Researcher: What surface does this nanobody cover on its target, a bacterial HEPN domain-containing protein?

The target sequence is: MICYIHILTICAESPKLLYNAALFRVRNIFTGYDKEHRTENEVEVFQEVALLQRSYPNMHVRRVISYTHLEKMMRVTENADFFSGLPRQTAQQMVKQSVTDFKNWLASLREYKKHTRKVSG

The starting nanobody is: QVQLVESGGGLVQAGGSLRLSCAASGIIFSRYRMGWYRQAPGKERELVAGIFSSGYFTYYADSVKGRFTISRDNAKNTVYLQMNSLKPEDTAVYYCAALDFSGDYYHYWGQGTQVTVSS

The two are predicted to dock like this:
């Protein structure tokens, strides 16, 4: 079945679309954190962070955003349509999985760099 | 086929005003965050203003706060930038952008419109 962007809500908001939108934010927050020259994507994602923190001043987003902050951010910043039509547990799992997968990718990259840096001597 | 067409640029004296328009086609406009960026010669492109899809939430670069106002008319598929109290440092090519932050999104850009502010 072909789903158009505006018709995505008719296709019951695929869990993969929510996962990808969440992961996009995790990545851009990580790479844009404390960065002086943010890319356009990082600039725009950090506007969502600013809205979250203005609306909820005690939610301090870290370099790796927590899934709790990420879910709240997406729900309050006009990204709520990604959640529509999904069971709550499924939506929570997709957001949580995006953070987990990013953390796992970071850990794997760190292990790869450690392994390839060996110097004999 | 996504198309963003800017208009309303030109030459204006310092302290003057201009209103830029960006007409969009090929997208479901009401689902897109829209933005204005600018690029002066020898500088990197920078955010000027953005507006969320509903029009409820807006944001601005510090250098233009209080002087520029972004707005949108979803019925006309158009985003606007009202630029007041213009300064020579506002001289740049102004680009309209449409932002879709899905996991497979594209970032769409117009061709730009020149704004030149003379002293």
């Amino acid at each position: 079945m072909i789903c158009y962007i505006h018709i995505l809500t008719i296709c019951a908001e695929s869990p993969k679309l929510l996962y990808n939108a969440a992961l996009f934010r995790v990545r851009n927050i990580f790479t844009g954190y404390d960065k002086e020259h943010r890319t356009e994507n990082e600039v725009e994602v950090f506007q969502e962070v600013a809205l979250l923190q203005r609306s909820y001043p005690n939610m301090h987003v870290r370099r790796v955003i927590s899934y709790t902050h990420l879910e709240k951010m997406m729900r309050v910043t006009e990204n709520a349509d990604f959640f529509s039509g999904l069971p709550r547990q499924t939506a929570q799992q997709m957001v949580k999985q995006s953070v987990t997968d990013f953390k796992n990718w970071l850990a794997s990259l760190r292990e790869y760099k450690k392994h390839t840096r060996k110097v004999s001597g | 086929q996504v198309q963003l067409v800017e208009s309303g640029g030109g030459l204006v004296q310092a302290g003057g005003s201009l209103r830029l328009s960006c007409a969009a086609s090929g997208i479901i406009f009401s689902r897109y965050r829209m933005g204005w960026y600018r690029q002066a010669p020898g500088k990197e492109r920078e955010l000027v203003a953005g507006i969320f899809s509903s029009g409820y939430f807006t944001y601005y670069a510090d250098s233009v706060k209080g002087r520029f106002t972004i707005s949108r008319d979803n019925a006309k598929n158009t985003v606007y930038l009202q630029m007041n109290s213009l300064k020579p440092e506002d001289t740049a090519v102004y680009y309209c952008a449409a932002l879709d932050f899905s996991g497979d999104y594209y970032h769409y850009w117009g061709q730009g419109t020149q704004v030149t502010v003379s002293s």

Modeller: It covers a largely helical face and an adjoining loop. The target offers acidic Glu40, Glu44, Glu48, Glu78 and Asp81, nonpolar Phe24 and Leu51, and basic Arg25 and Arg54. Numbering runs sequentially along each chain, without an antibody scheme. Every structure and effect here is a computed prediction, not a measurement. Each round is judged against the baseline, the best design so far.

Researcher: Take glutamine in place of Tyr59, a CDR2 residue that lies against target Glu44 and Gln47 and hydrogen-bonds to Glu44. Does the binder become less sticky?

Modeller: Yes, it is predicted to be far less sticky. No reliable binding pose emerges. Glutamine can hydrogen-bond, but presumably cannot supply the ring's reach and flat surface.

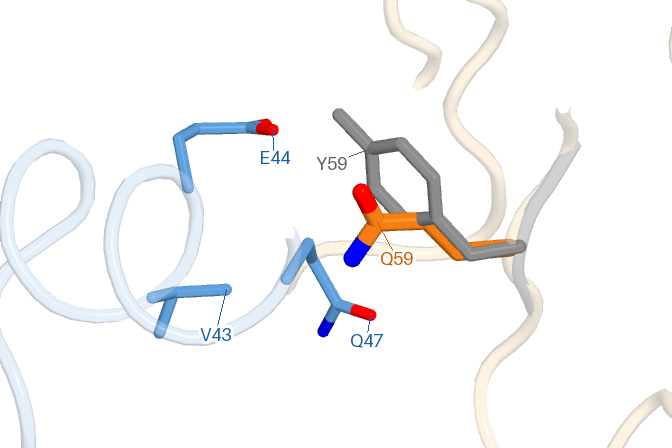
Glutamine (orange) in place of binder Tyr59 (gray), overlaid on the earlier pose, with target Val43, Glu44 and Gln47 in blue. Here and below, any dashes link polar atoms that lie close in one sampled model; the text goes by what most predictions agree on, which may be fewer bonds.

Researcher: Would histidine in place of Tyr59, by the same target residues, outcompete the baseline?

Modeller: No, it would be expected to lose heavily. Its placement is uncertain, and I infer that a smaller aromatic ring is not enough.

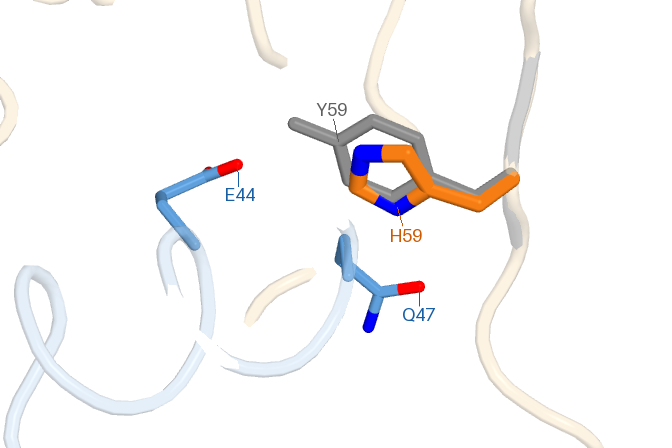
Histidine in place of binder Tyr59, overlaid on the earlier pose beside target Glu44 and Gln47.

Researcher: Claim: alanine in place of Tyr59, removing the ring and hydroxyl that meet target Glu44, makes a better binder. Agree or disagree?

Modeller: Disagree; predicted binding is much worse. There is no dependable pose, but a methyl group probably leaves the tyrosine's space unfilled.

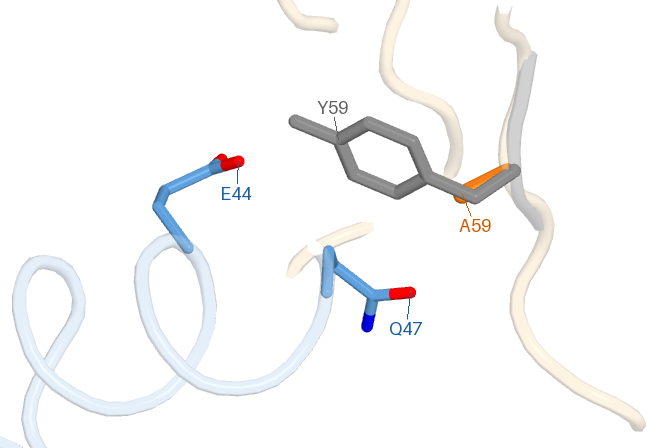
Alanine in place of binder Tyr59, overlaid on the earlier pose beside target Glu44 and Gln47.

Researcher: Now pair tyrosine in place of Ser54 with asparagine in place of Gly103. The CDR2 serine has no steady contact, and the CDR3 glycine grazes target Asn20 and Ala21. What happens to the strength of the complex?

Modeller: The modelled complex weakens greatly and has no clear arrangement. Both substitutions add bulk, which might crowd the interface or distort a loop, but neither can be singled out.

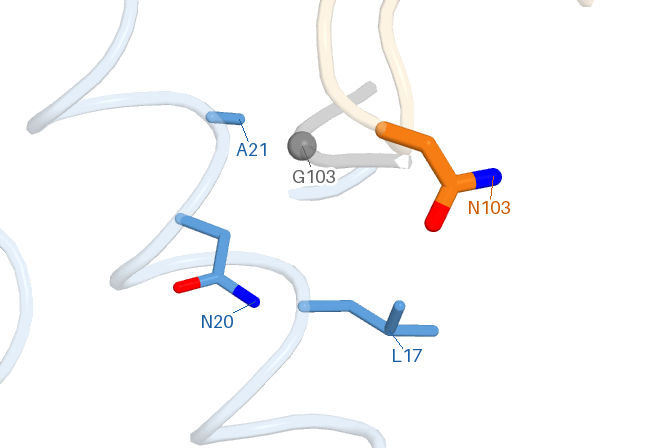
Asparagine in place of binder Gly103, with target Leu17, Asn20 and Ala21.

Researcher: Consider leucine in place of Tyr59, which still rests on target Glu44 and Gln47. Does it raise, lower or preserve binding?

Modeller: It sharply lowers predicted binding, leaving no trustworthy pose. Since glutamine, histidine, alanine and leucine all lose, the site probably favors tyrosine's combination of a broad ring and a hydroxyl reaching target Glu44. The starting design remains the baseline.

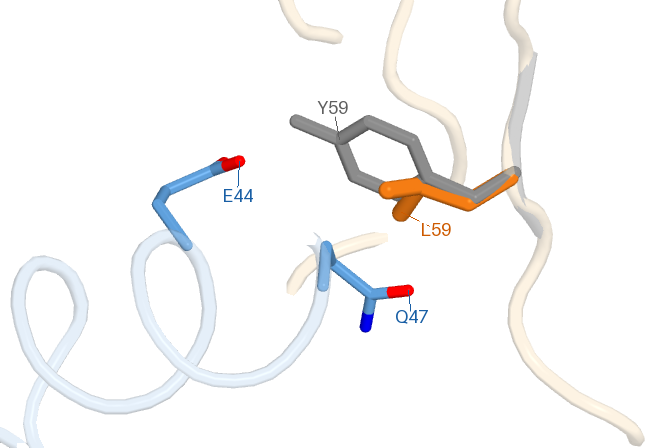
Leucine in place of binder Tyr59, overlaid on the earlier pose beside target Glu44 and Gln47.

Researcher: In CDR3, Tyr105 leans on target Phe24 and hydrogen-bonds to Asn41. Would phenylalanine in place of Tyr105 hurt?

Modeller: No, it is predicted to help, and it joins the baseline. The hydrogen bond goes, but the ring now sits against target Phe24, Asn41 and Glu44. Binder Arg33 also loses a close approach to the similarly charged target Arg25. Removing the hydroxyl may let the ring settle better, with less cost for shedding water.

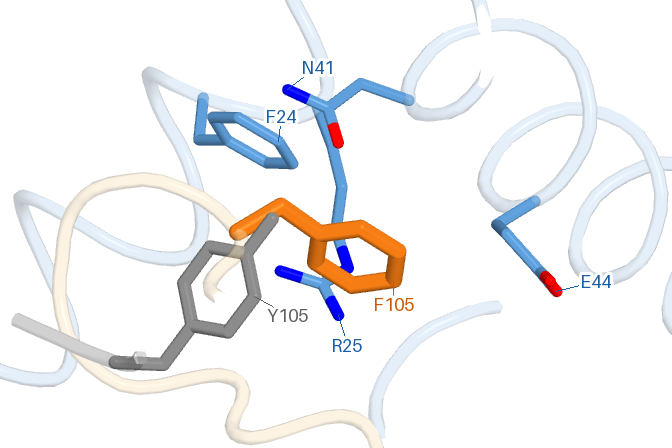
Phenylalanine in place of binder Tyr105, with the old binder overlaid on the new pose beside target Phe24, Arg25, Asn41 and Glu44.

Researcher: Binder Gly103 now brushes target Asn20 and Phe24. With glutamate in place of Gly103, is the binder less sticky?

Modeller: Yes, much less, by prediction. Without a credible pose, contacts cannot explain it. Perhaps the loop in this baseline accommodates the added side chain or negative charge poorly.

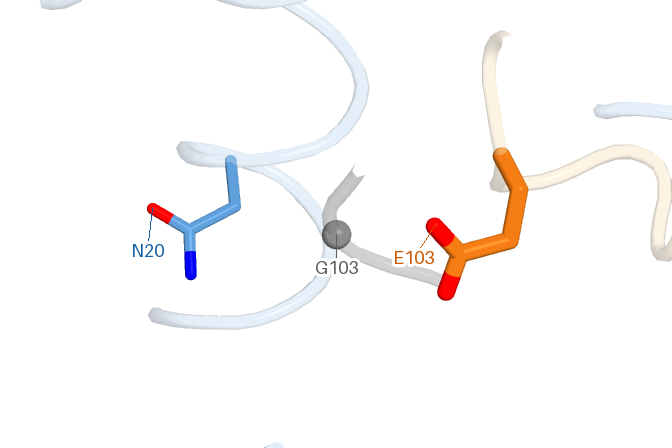
Glutamate in place of binder Gly103, overlaid on the earlier pose beside target Asn20.

Researcher: Next come lysine in place of Phe57 and arginine in place of His107. The CDR2 phenylalanine covers target Leu51 and Arg54, while the CDR3 histidine only skims target Asn41 and Glu44. Would this variant outcompete the baseline?

Modeller: Yes, the prediction suggests it would, and both substitutions carry forward. Lys57 keeps contact with target Leu51 and hydrogen-bonds to the backbone of target Val76, while Arg107 hydrogen-bonds to target Asn41. Elsewhere, binder Arg33 and Phe52 stop pressing on target Glu78, binder Asp104 loses a salt bridge to target Arg27, and Arg33 nears target Arg25 again. Long, positive hydrogen-bond donors plausibly suit this acidic face, though either substitution could account for the gain.

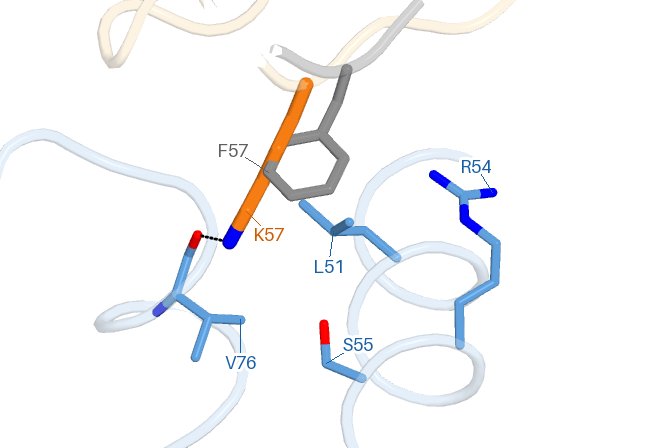
Lysine in place of binder Phe57, with target Leu51, Arg54, Ser55 and Val76.

Researcher: Arg33 in CDR1 lies near target Arg25 and forms salt bridges with target Glu44, Glu48 and Glu78. Binder Phe105 contacts target Phe24, Glu44 and Val45. Claim: serine in place of Arg33 with leucine in place of Phe105 binds better. Agree?

Modeller: Disagree; it is computed to bind far worse, with no settled pose. Serine cannot form those salt bridges and leucine lacks the flat ring, so either loss could matter.

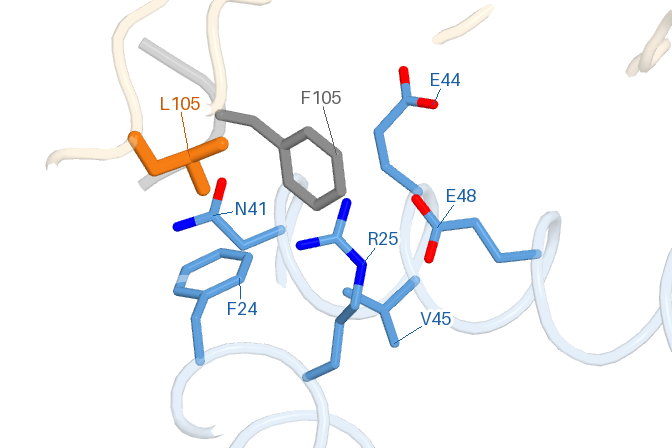
Leucine in place of binder Phe105, overlaid on the earlier pose beside target Phe24, Asn41, Glu44 and Val45.

Researcher: Ile28 in CDR1 just reaches target Ile7. What does threonine in place of Ile28 do to the strength of the complex?

Modeller: Nothing notable is predicted, so the isoleucine stays. Threonine makes no lasting contact, which suggests this peripheral position contributes little.

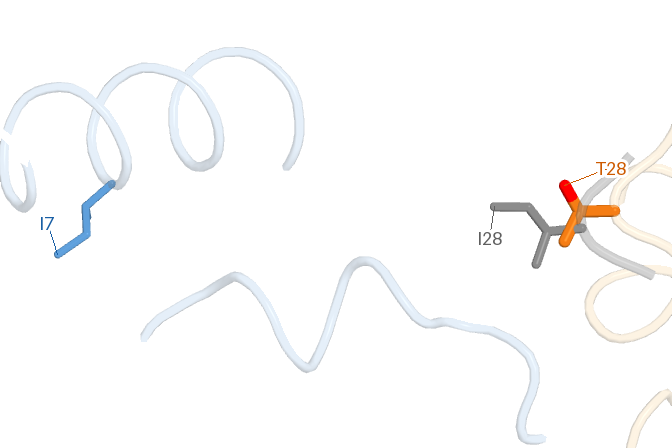
Threonine in place of binder Ile28, with target Ile7.

Researcher: Consider threonine in place of Arg31 and tyrosine in place of Arg33, both in CDR1. Arg31 has a salt bridge to target Asp81, and Arg33 to target Glu44, Glu48 and Glu78. Is binding raised, lowered or preserved?

Modeller: Predicted binding falls steeply, and the pose is unresolved. Removing positive charges that face acidic residues is a likely cause. Both rounds that replace Arg33 lose, although neither isolates it.

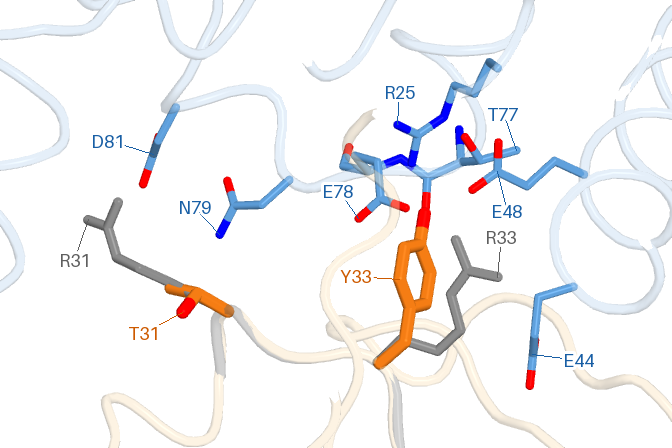
Tyrosine in place of binder Arg33 and threonine in place of Arg31, overlaid on the earlier pose beside target Glu44, Glu48, Glu78 and Asp81.

Researcher: Phe101 in CDR3 rests against target Glu78, and its backbone hydrogen-bonds to target Arg25. Would aspartate in place of Phe101 hurt?

Modeller: No, it is expected to help, and it enters the baseline. Its backbone bonds to target Asn79 instead. Binder Ser102 and the Gly103 backbone gain hydrogen bonds to target Asp81, which loses its salt bridge with binder Arg31. The backbone of binder Thr58 also bonds to target Arg54. The aspartate shows no salt bridge, so the benefit may come from removing a bulky ring and letting CDR3 settle against the target loop.

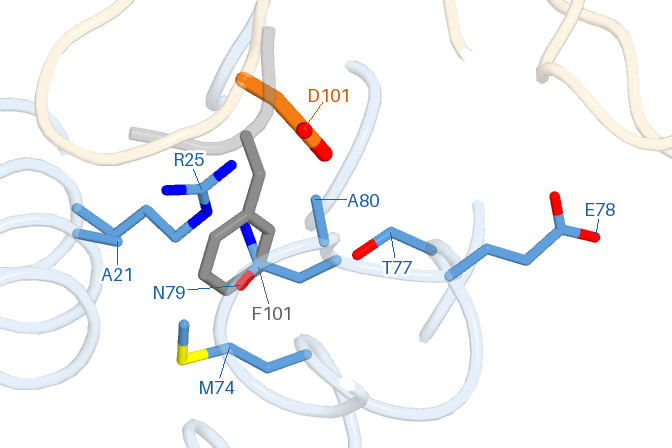
Aspartate in place of binder Phe101, with target Arg25, Glu78 and Asn79.

Researcher: Take proline in place of Lys57 and proline in place of Asp101. The lysine contacts target Leu51 and Val76, and the aspartate's backbone bonds to target Asn79. Does the binder become less sticky?

Modeller: No, it is modelled as about equally sticky, so the baseline stands. The pose shifts. Pro57 touches target Leu51, while Pro101 touches target Glu78 and bonds through its backbone to target Arg25 and Asn79. Binder Arg33 gains a salt bridge to target Glu78, and binder Phe52 gains contact with target Gln47 and Glu48. In the framework, Tyr37 loses its hydrogen bond to target Glu44, and Leu47 leaves target Val43 and Glu44. These changes may cancel, and a negative charge at binder position 101 appears dispensable.

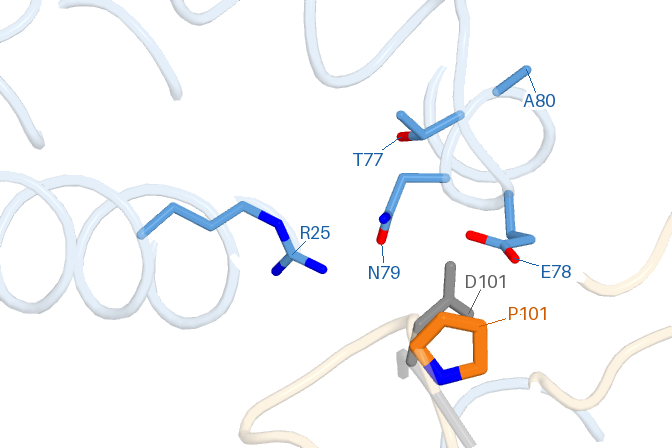
Proline in place of binder Asp101, with target Arg25, Glu78 and Asn79.

Researcher: Binder Ser54 now hydrogen-bonds to target Glu78 through both side chain and backbone. Binder Arg107 bonds to target Asn41 and the Glu40 backbone. Would arginine in place of Ser54 with tyrosine in place of Arg107 outcompete the baseline?

Modeller: No, it is predicted to lose by a wide margin, with no convincing pose. Either substitution could disrupt those hydrogen bonds, which depend on side-chain length and direction.

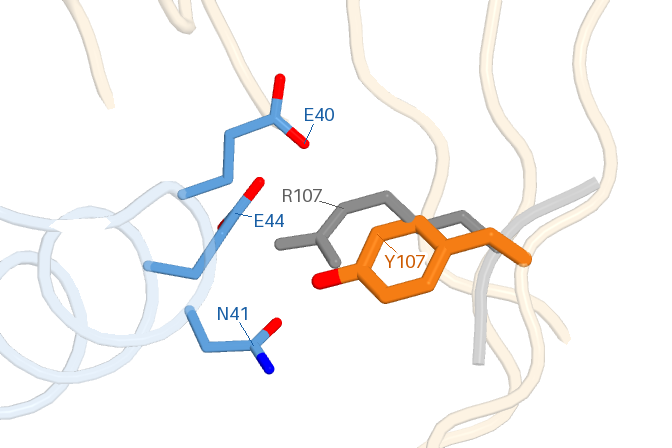
Tyrosine in place of binder Arg107, overlaid on the earlier pose beside target Glu40, Asn41 and Glu44.

Researcher: Binder Ser53 hydrogen-bonds to target Glu78, and the backbone of binder Gly103 to target Asp81. Claim: glycine in place of Ser53 with arginine in place of Gly103 makes a better binder. Agree or disagree?

Modeller: Disagree; predicted binding is about equal, and neither is kept. Neither new residue holds a steady contact. Binder Asp101 trades its bond to target Asn79 for a salt bridge with target Arg25, binder Arg33 bonds to the target Glu44 backbone, and binder Lys57 leans on target Val76, perhaps compensating. So position 103 need not be glycine; its tolerance may depend on the side chain and the surrounding loop.

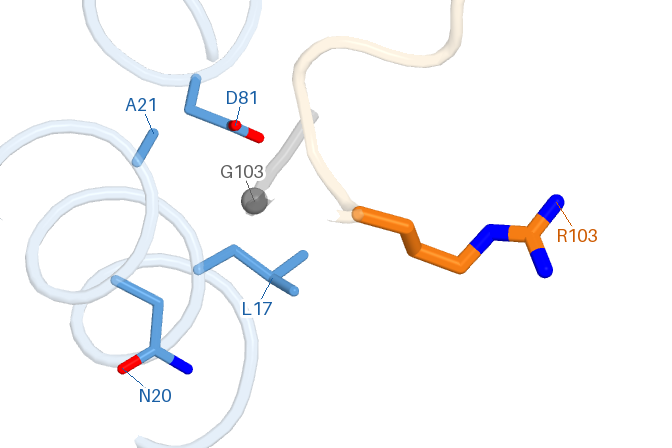
Arginine in place of binder Gly103, with target Leu17, Asn20, Ala21 and Asp81.

Researcher: Phe52 in CDR2 nestles against target Leu51 and Thr77. What does tyrosine in place of Phe52 do to the strength of the complex?

Modeller: It greatly weakens the predicted complex, and no reliable pose remains. Only a hydroxyl is added, so I infer that this spot lacks room or a suitable partner for it.

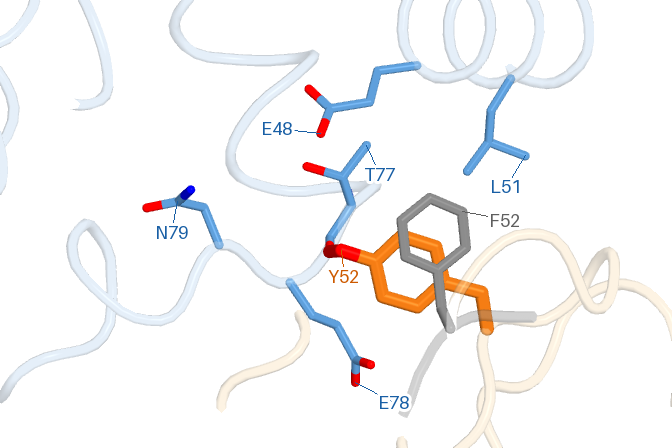
Tyrosine in place of binder Phe52, with target Glu48, Leu51, Thr77 and Glu78.

Researcher: Consider histidine in place of Ser54 and glutamate in place of Asp101, where the old residues bond to target Glu78 and Asn79 respectively. Does that raise, lower or preserve binding?

Modeller: It lowers computed binding severely, and the placement is uncertain. Either larger side chain might crowd the target loop. Every variant enlarging binder Ser54 loses, but always alongside another substitution.

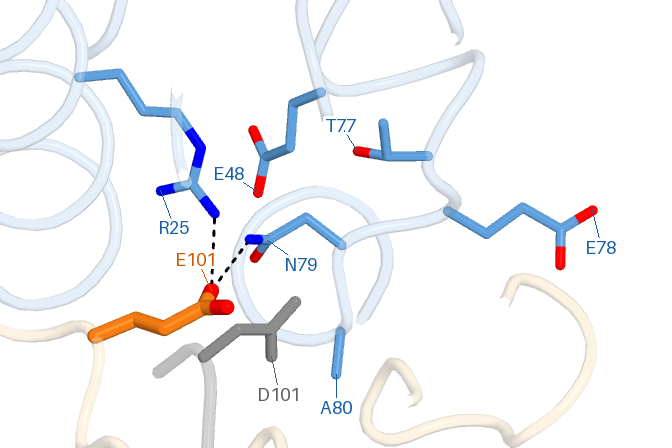
Glutamate in place of binder Asp101, with target Arg25, Glu48, Glu78 and Asn79.

Researcher: Which design is best overall?

Modeller: The one with lysine in place of Phe57, aspartate in place of Phe101, phenylalanine in place of Tyr105 and arginine in place of His107. It is predicted to bind far better than the start, with a confidently modelled interface.

Its sequence is: QVQLVESGGGLVQAGGSLRLSCAASGIIFSRYRMGWYRQAPGKERELVAGIFSSGYKTYYADSVKGRFTISRDNAKNTVYLQMNSLKPEDTAVYYCAALDDSGDFYRYWGQGTQVTVSS

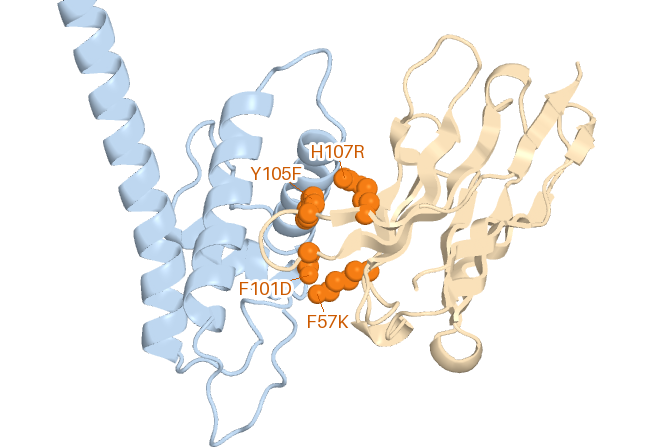
The whole final complex, with the target pale blue, the binder pale orange and side chains that differ from the start as orange spheres.

Researcher: What does this target want from a binder?

Modeller: The predictions favor aromatic residues matched to their surroundings: Tyr59 with its hydroxyl on target Glu44, but hydroxyl-free Phe52 against target Leu51 and Thr77, and Phe105 against target Phe24. They also favor long, positive side chains, with Arg33 at target Glu44 and Glu48, Lys57 at target Val76 and Arg107 at target Asn41, though that evidence comes from paired substitutions.

Along the target loop from Glu78 to Asp81, compact binder residues that hydrogen-bond through side chain or backbone seem preferred, such as Ser54 and Asp101. Framework Tyr37, Arg45 and Leu47 also make contacts but are untested, while binder positions 28 and 53 look more forgiving.

The predictions argue against replacing Tyr59 or adding hydroxyls to Phe52 and Phe105. They also discourage glutamate at binder position 103 and, more tentatively, removing Arg33 or enlarging Ser54.